An antibody approaching this site has to cover hydrophobic valine, leucine and tyrosine side chains while accommodating the arginines and aspartates scattered among them. Burying the greasy parts is generally rewarding, but stripping water from a charge is costly unless a partner takes its place.

The target was an N-acetyltransferase domain-containing protein from Actinomycetes: MSGAANRADGGLRVARDADSETLRRWRNHPRVRAVSFTRHEIGPAEHAAWWTAVRADPDRRLLVHEHLGVPCGVVTFSGVTTPDRALAWGFYLDVEGLDARRQLMPAWLALERAAVAYAFDVLGARTLGGETLATNRPVLALHRRLGFAIVRRYERDVDGTPHQVVWTELSRGT

The starting binder was an antibody Fv: VH: QITLKESGPTLVKPTQTLTLTCTFSGFLLSESVLPISWIRQPPGKALEWLALIFWDDVKRNNPSLKSRLTVTKDTSKNQVVLTMTNMDPVDTATYYCARLGYSRTFDYWGQGTLVTVSS VL: DIQMTQSPSSLSTSVGDRVTITCRASQGISKYLAWYQQKPGKAPKLLIYEASSLQSGVASRFSGSGSGTDFTFTISSLQPEDVATYFCQQSHSQVTTFGQGTKLEIK

Modelled complex:
Amino acid sequence: MSGAANRADGGLRVARDADSETLRRWRNHPRVRAVSFTRHEIGPAEHAAWWTAVRADPDRRLLVHEHLGVPCGVVTFSGVTTPDRALAWGFYLDVEGLDARRQLMPAWLALERAAVAYAFDVLGARTLGGETLATNRPVLALHRRLGFAIVRRYERDVDGTPHQVVWTELSRGT
Amino acid sequence: QITLKESGPTLVKPTQTLTLTCTFSGFLLSESVLPISWIRQPPGKALEWLALIFWDDVKRNNPSLKSRLTVTKDTSKNQVVLTMTNMDPVDTATYYCARLGYSRTFDYWGQGTLVTVSS
Amino acid sequence: DIQMTQSPSSLSTSVGDRVTITCRASQGISKYLAWYQQKPGKAPKLLIYEASSLQSGVASRFSGSGSGTDFTFTISSLQPEDVATYFCQQSHSQVTTFGQGTKLEIK
């Protein structure tokens, strides 16, 4: 366990073309969709357009997280090239596959730790923040464990229905 | 095992352009989230960070040298290239490529190549 | 840029002795300080990151401490193979900078 935990990349790698369909399948899992801001099932054409756009944008990152050598999560960043280095992030997991292996919580914690470390240690973030549905209590709890604070609360329409959203943020200490 | 190796000229005349290549093995630049940096060390002096480049061509240069430096990559050859214009004797140094990793430290380094700038 | 000042500039001591090297930053850098060892003709080797964390594969006789502006690197019992120059590096700012080094020799 100790050797894998000390990898300089934390299990993160660049998304490959071969990953594209897998990422779509993970995103379309009902449990992932239920906590996403885009709730509809994502078809191949919509996904392909997003895939092309995100990989062409130098301000954005699309990464795959591997846990115990197995691809199991997606991390996205934005704001990579902004002068103030206020990065935003998002993620989702292969919840079905991880549950089947009884690895959901370990892989989730590892993903968030790796993403936080990458943002600050490699991308040079001053802050890392993201939106989370206020009802997504497990994510908010894990973010709090990692030192994120809720800095804003607001409403956002999700499929025509208003939802409470929180912006959580972590700062690299002074 | 991860290795990096610098290659290029060891002697350059003042005003010429220096081109150095870093070749990697043990990892693929196209798949790695970690950038490759160039760092130099004048004889008997402190290391100086020059530039870095990510797999997707995002680049960062030391502002003190920004107009003189170009960093490019060739992912098919697993290489990063430094180009530095208008060389001067004060640019005489050992040039290293290194991988930026955890805590913004450099965990793997090439052996370095000494570049002497003189007429 | 953040200047890193090391002291002493050189040090000569005996096998088995405790060695202490200091590094001072021109402004606060929190814990974001690393130590490297560089043997003659070789590239630097990372020993310590984040002021006090030991890099994998590095002997336990090496240690570091400090935060803010003042940092200390220690070799608890000097060995013959520790003859080298030691550098600090700040990784707090976007432009990373290095100390000029401390040359360590054995009497």

All structures and binding outcomes here were computational estimates, and none was measured. Binder residues are marked HC (heavy chain) or LC (light chain), and unmarked residues belong to the target. Numbering runs sequentially along each chain, without an antibody scheme.

At the start, HC V33, HC F54 and HC W55 covered a patch that included V14, L63, Y118, V122 and L123. HC D56 formed a salt bridge with R61, the third HC loop met D121, and LC Y32 lay against R172.

Step 1 combined HC F54Y, HC D56S, HC L100I and LC Y32T, and predicted affinity was far lower than for the starting design. The original residues had supplied packing on V122 and L123, the R61 salt bridge and a hydrogen bond to R172. The variant could not be placed reliably on the target, and no single substitution could be blamed.

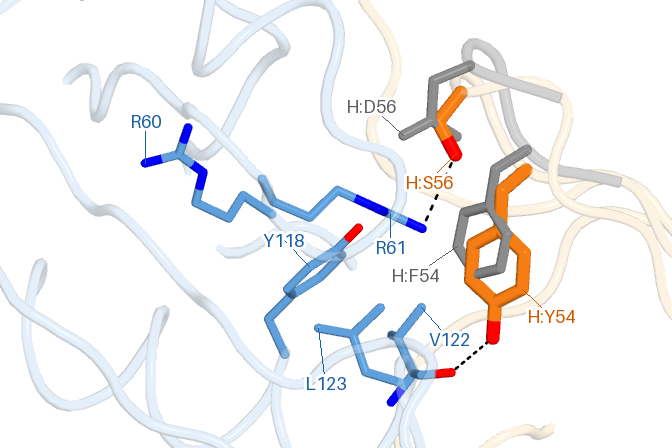
HC F54Y and HC D56S are shown near R61, V122 and L123, with old side chains gray, new ones orange and target residues blue. Only one of the repeated predictions is pictured each time, with dashes for its possible hydrogen bonds; a bond that most other predictions lack is treated as absent in the text.

Step 2, HC S103G, was expected to strengthen the complex, and it became the current lead. Glycine kept the serine's backbone hydrogen bond to D121, while neighboring HC R104 gained one to the backbone of F120. Glycine allows backbone angles that other residues resist, which may have let the loop settle more comfortably.

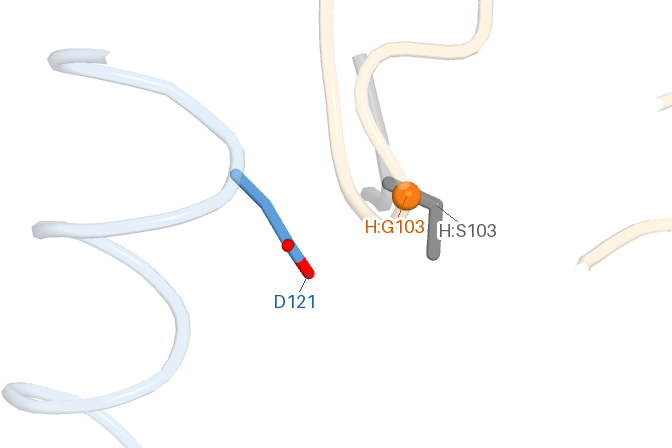
HC S103G is shown beside target D121.

Step 3 tried HC L100N, by the model's reckoning a far weaker binder than the current lead. The leucine had only grazed D121 and V122, and asparagine made no lasting contact. Nearby, the backbone bond to D121 moved from HC G103 to HC R104, and the bond to F120 disappeared. The leucine probably helped shape the loop in a way a polar amide could not.

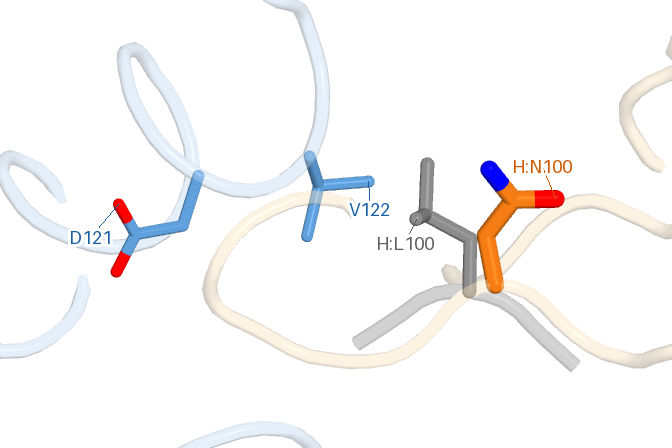
HC L100N is shown with target D121 and V122.

With LC Y32Q in step 4, the complex was predicted to be about as stable as before, and the lead stayed unchanged. Tyrosine had rested on R172, whereas glutamine merely brushed G173. Hydrogen bonds from HC R104 to F120 and LC S91 to R172 were lost, but HC R104 also moved away from the like charge of R172, perhaps offsetting the cost.

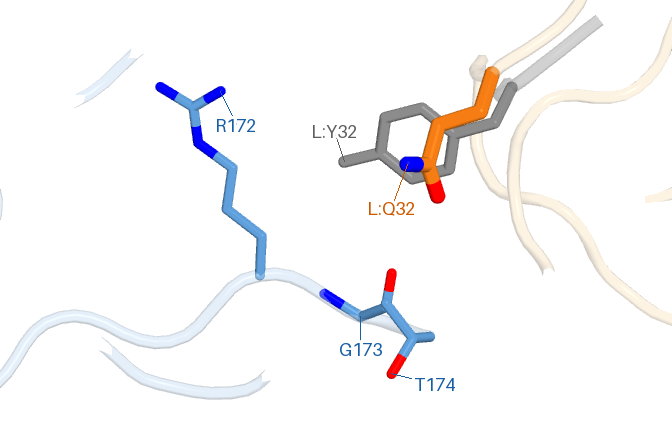
LC Y32Q appears beside target R172, G173 and T174.

For HC Y102L, step 5, computed affinity was lower than the lead's. Tyrosine had spread across A4, A5, A8 and A117, while leucine reached only A8. Alanines offer little surface individually, so a broad ring seemed better able to span them.

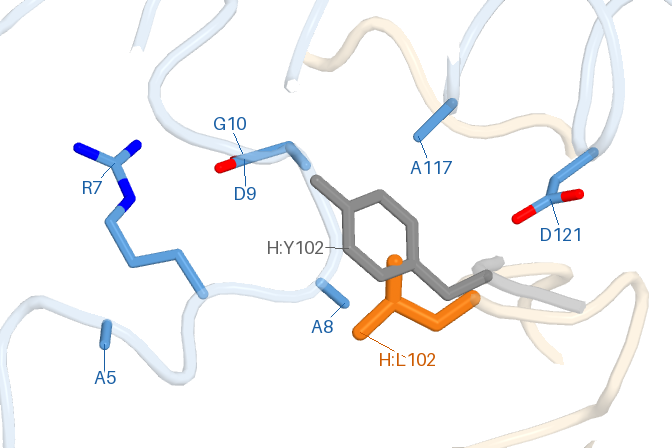
HC Y102L is shown among target residues including A5, A8 and A117.

Step 6, LC Y32D, was expected to weaken the complex. Aspartate gave up the packing on R172 and found no steady partner, despite the opposite charges. The D121 backbone bond again moved from HC G103 to HC R104. Since glutamine had been tolerated, the negative charge or shorter reach was a likelier cause than the missing ring.

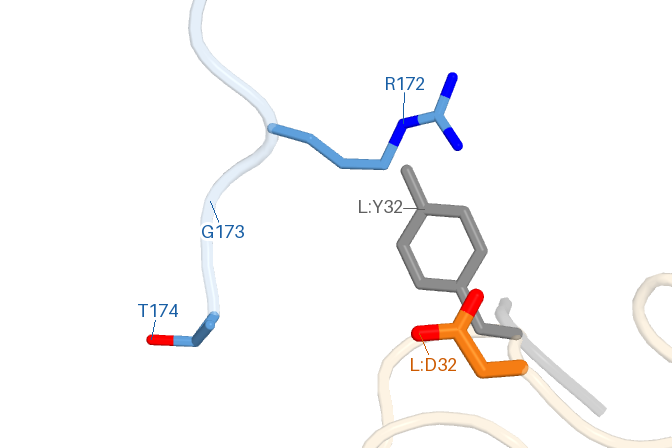
LC Y32D appears beside target R172, G173 and T174.

Step 7 brought together HC W55E, HC V58F, LC H92D and LC Q94W, giving a far weaker binder in the model. HC E55 formed a salt bridge with R61 but lost the tryptophan's contact with L63, and LC W94 gave up the glutamine's hydrogen bonds to R85 and G124. HC F58 gained packing on V80 and T81, and LC D92 a backbone hydrogen bond to R172. The whole pose shifted, however, and these attractive local gains apparently could not repay the losses.

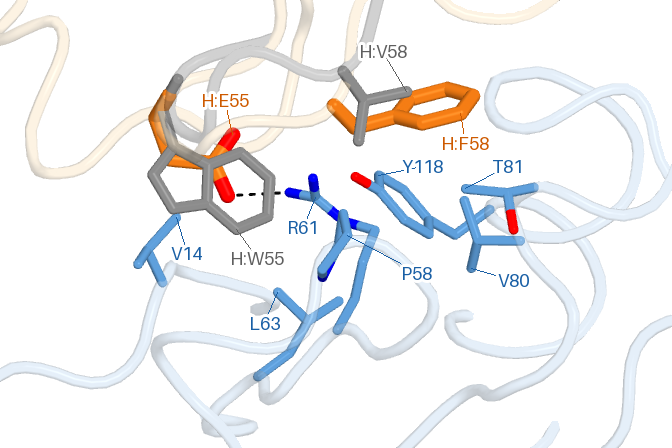
HC V58F and HC W55E are shown with target V14, R61, L63, V80 and T81.

With HC S32T, HC V33A, HC P35I and HC F54Y in step 8, the predicted complex was much less stable, and no trustworthy binding arrangement emerged. HC V33 had nestled among D9, L12, R13, V14, L63 and Y118, a space alanine would fill poorly. HC P35 and HC F54 had both leaned on V122, so several changes could have contributed.

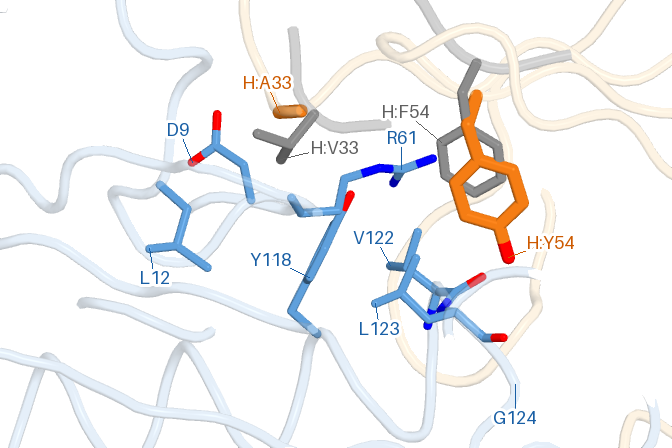
HC V33A and HC F54Y are laid onto the earlier design's pose near target L12, R61, Y118 and V122.

Step 9 combined HC L34I, HC W55Y and HC D107S, and modelled affinity fell far below the lead's. HC I34 kept A8 and D9 but lost V122, HC Y55 retained the tryptophan's partners, and HC S107 lost only a glancing contact with A8. Elsewhere, HC F54 came off R61 and HC Y102 off A117, suggesting that modest substitutions had together unsettled the wider packing.

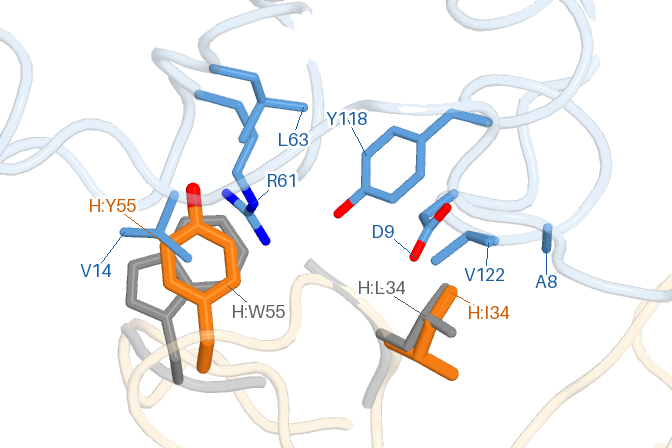
HC W55Y and HC L34I are shown with target A8, D9, V14, R61, L63 and V122.

Step 10, comprising HC E31I, HC L34R, HC Y102R and LC Y32L, was expected to weaken the complex greatly. HC I31 lost the glutamate's salt bridge to R16, while HC R34 gained one to D9. HC R102 abandoned the alanine surface, and LC L32 scarcely reached R172. The loss at HC 102 echoed step 5, although its share here could not be separated.

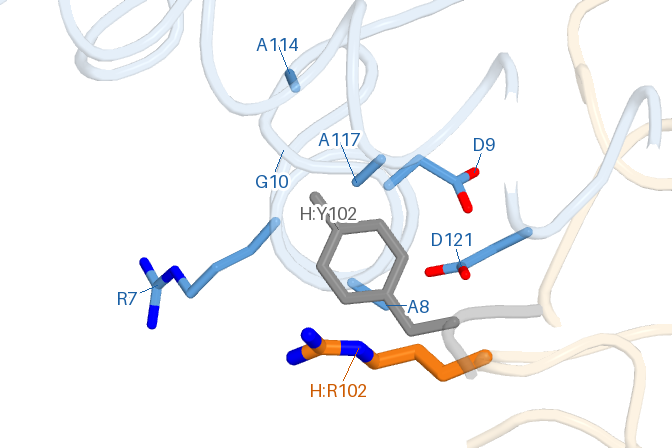
HC Y102R is shown among target residues including A8, A117 and D121.

Step 11 tried HC L34I, HC F54Y, HC W55Y and LC Y32W, which the model judged a far weaker binder. The old side chains had packed against residues including R61, V122 and R172, but the variant had no dependable pose to compare. All the variants containing HC F54Y shared that problem. An added hydroxyl might sit badly beside V122 and L123, though that substitution was never tested alone.

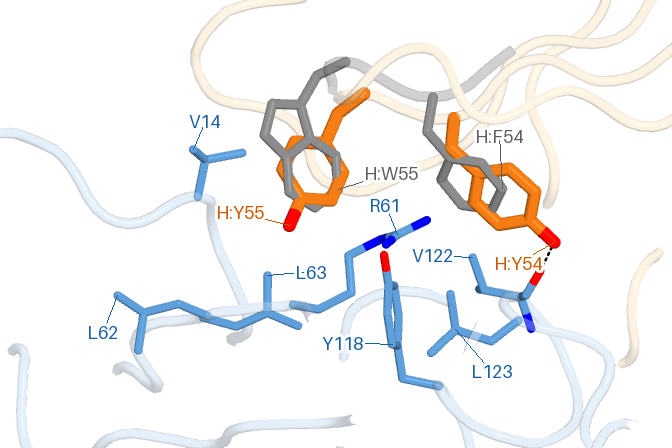
HC W55Y and HC F54Y are shown near target V14, R61, L63, V122 and L123.

With HC L29I, HC S30E, HC W55F and LC H92Y in step 12, the complex was predicted to be more stable, and all four passed into the current lead. Where histidine had only skimmed R172, LC Y92 made a backbone hydrogen bond, and HC R104 now packed there too. HC F55 kept V14 and R61 while releasing L63, and HC 29 and HC 30 still had little or no contact. HC E31 lost its bonds to V14 and R16, so the contacts did not clearly explain the net gain.

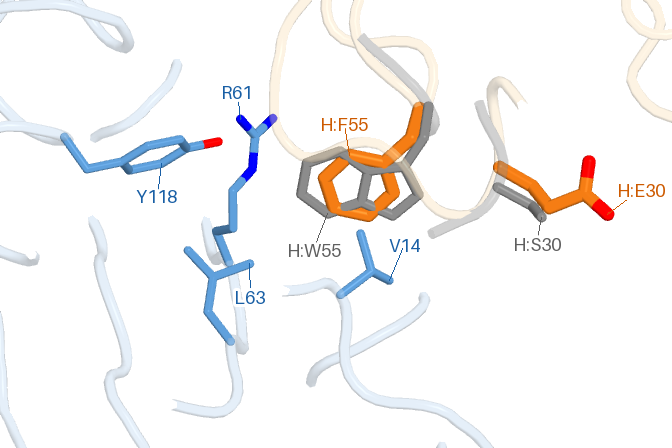
HC W55F and HC S30E are shown with target V14, R61, L63 and Y118.

For LC E50L, step 13, predicted affinity was far lower than the new lead's. The glutamate had sat near the like charge of D121, which leucine hardly touched. HC E31 regained its bonds, but HC R60 lost its hydrogen bond to V80, and the D121 backbone bond moved from HC G103 to HC R104. Despite the apparent repulsion, the glutamate may have helped organize the binder's own loops.

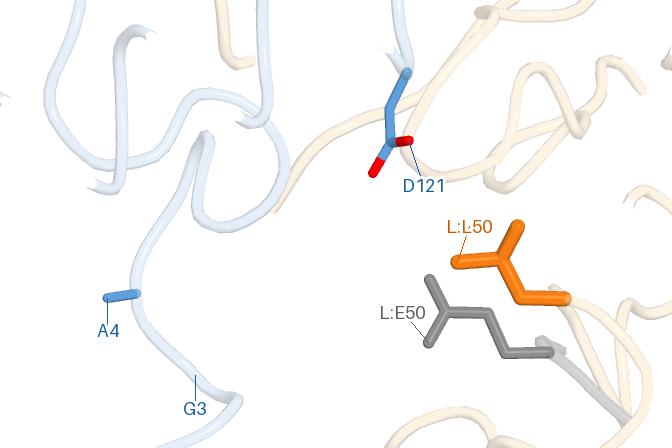
LC E50L is shown with target G3, A4 and D121.

Step 14, made up of HC G101A, HC T105K and LC S91G, was expected to strengthen the complex, and it was kept. HC 101 still only grazed D121, HC 105 remained out of contact, and LC G91 lost the serine's backbone bond to R172. Yet HC G103 and HC R104 now both bonded to D121 backbone to backbone. The benefit was plausibly indirect, through loop shape, and belonged to the set as a whole.

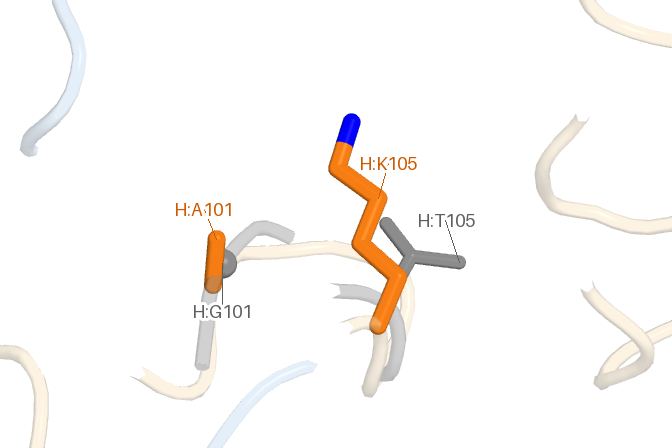
HC G101A and HC T105K are shown, with no target residue near enough to draw.

That design was the best overall, with predicted binding far better than at the start. It carried HC L29I, HC S30E, HC W55F, HC G101A, HC S103G, HC T105K, LC S91G and LC H92Y.

Its sequence was: VH: QITLKESGPTLVKPTQTLTLTCTFSGFLIEESVLPISWIRQPPGKALEWLALIFFDDVKRNNPSLKSRLTVTKDTSKNQVVLTMTNMDPVDTATYYCARLAYGRKFDYWGQGTLVTVSS VL: DIQMTQSPSSLSTSVGDRVTITCRASQGISKYLAWYQQKPGKAPKLLIYEASSLQSGVASRFSGSGSGTDFTFTISSLQPEDVATYFCQQGYSQVTTFGQGTKLEIK

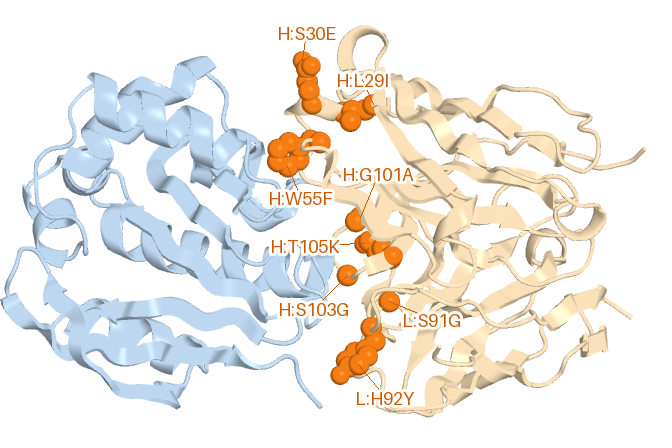
The whole final complex is shown with the target pale blue, the binder pale orange and side chains that differ from the start as orange spheres.

The predictions favored a hydrophobic center, with HC V33 against L63 and Y118, HC L34 and HC F54 on V122, and an aromatic ring at HC 55 over V14 and R61. Around it, HC D56 paired with R61, LC Q94 offered a polar amide to the backbone at L123 and G124, and LC Y92 lay on R172. Those preferences rested on contacts and grouped substitutions. Single substitutions gave firmer support to a hydrophobic leucine at HC 100, a broad tyrosine at HC 102 and a glycine at HC 103, in the loop whose backbone met D121.

The same predictions argued against asparagine at HC 100, leucine at HC 102 and aspartate at LC 32, and cast suspicion on tyrosine at HC 54. They also favored keeping glutamate over leucine at LC 50, even with the target's aspartate close by.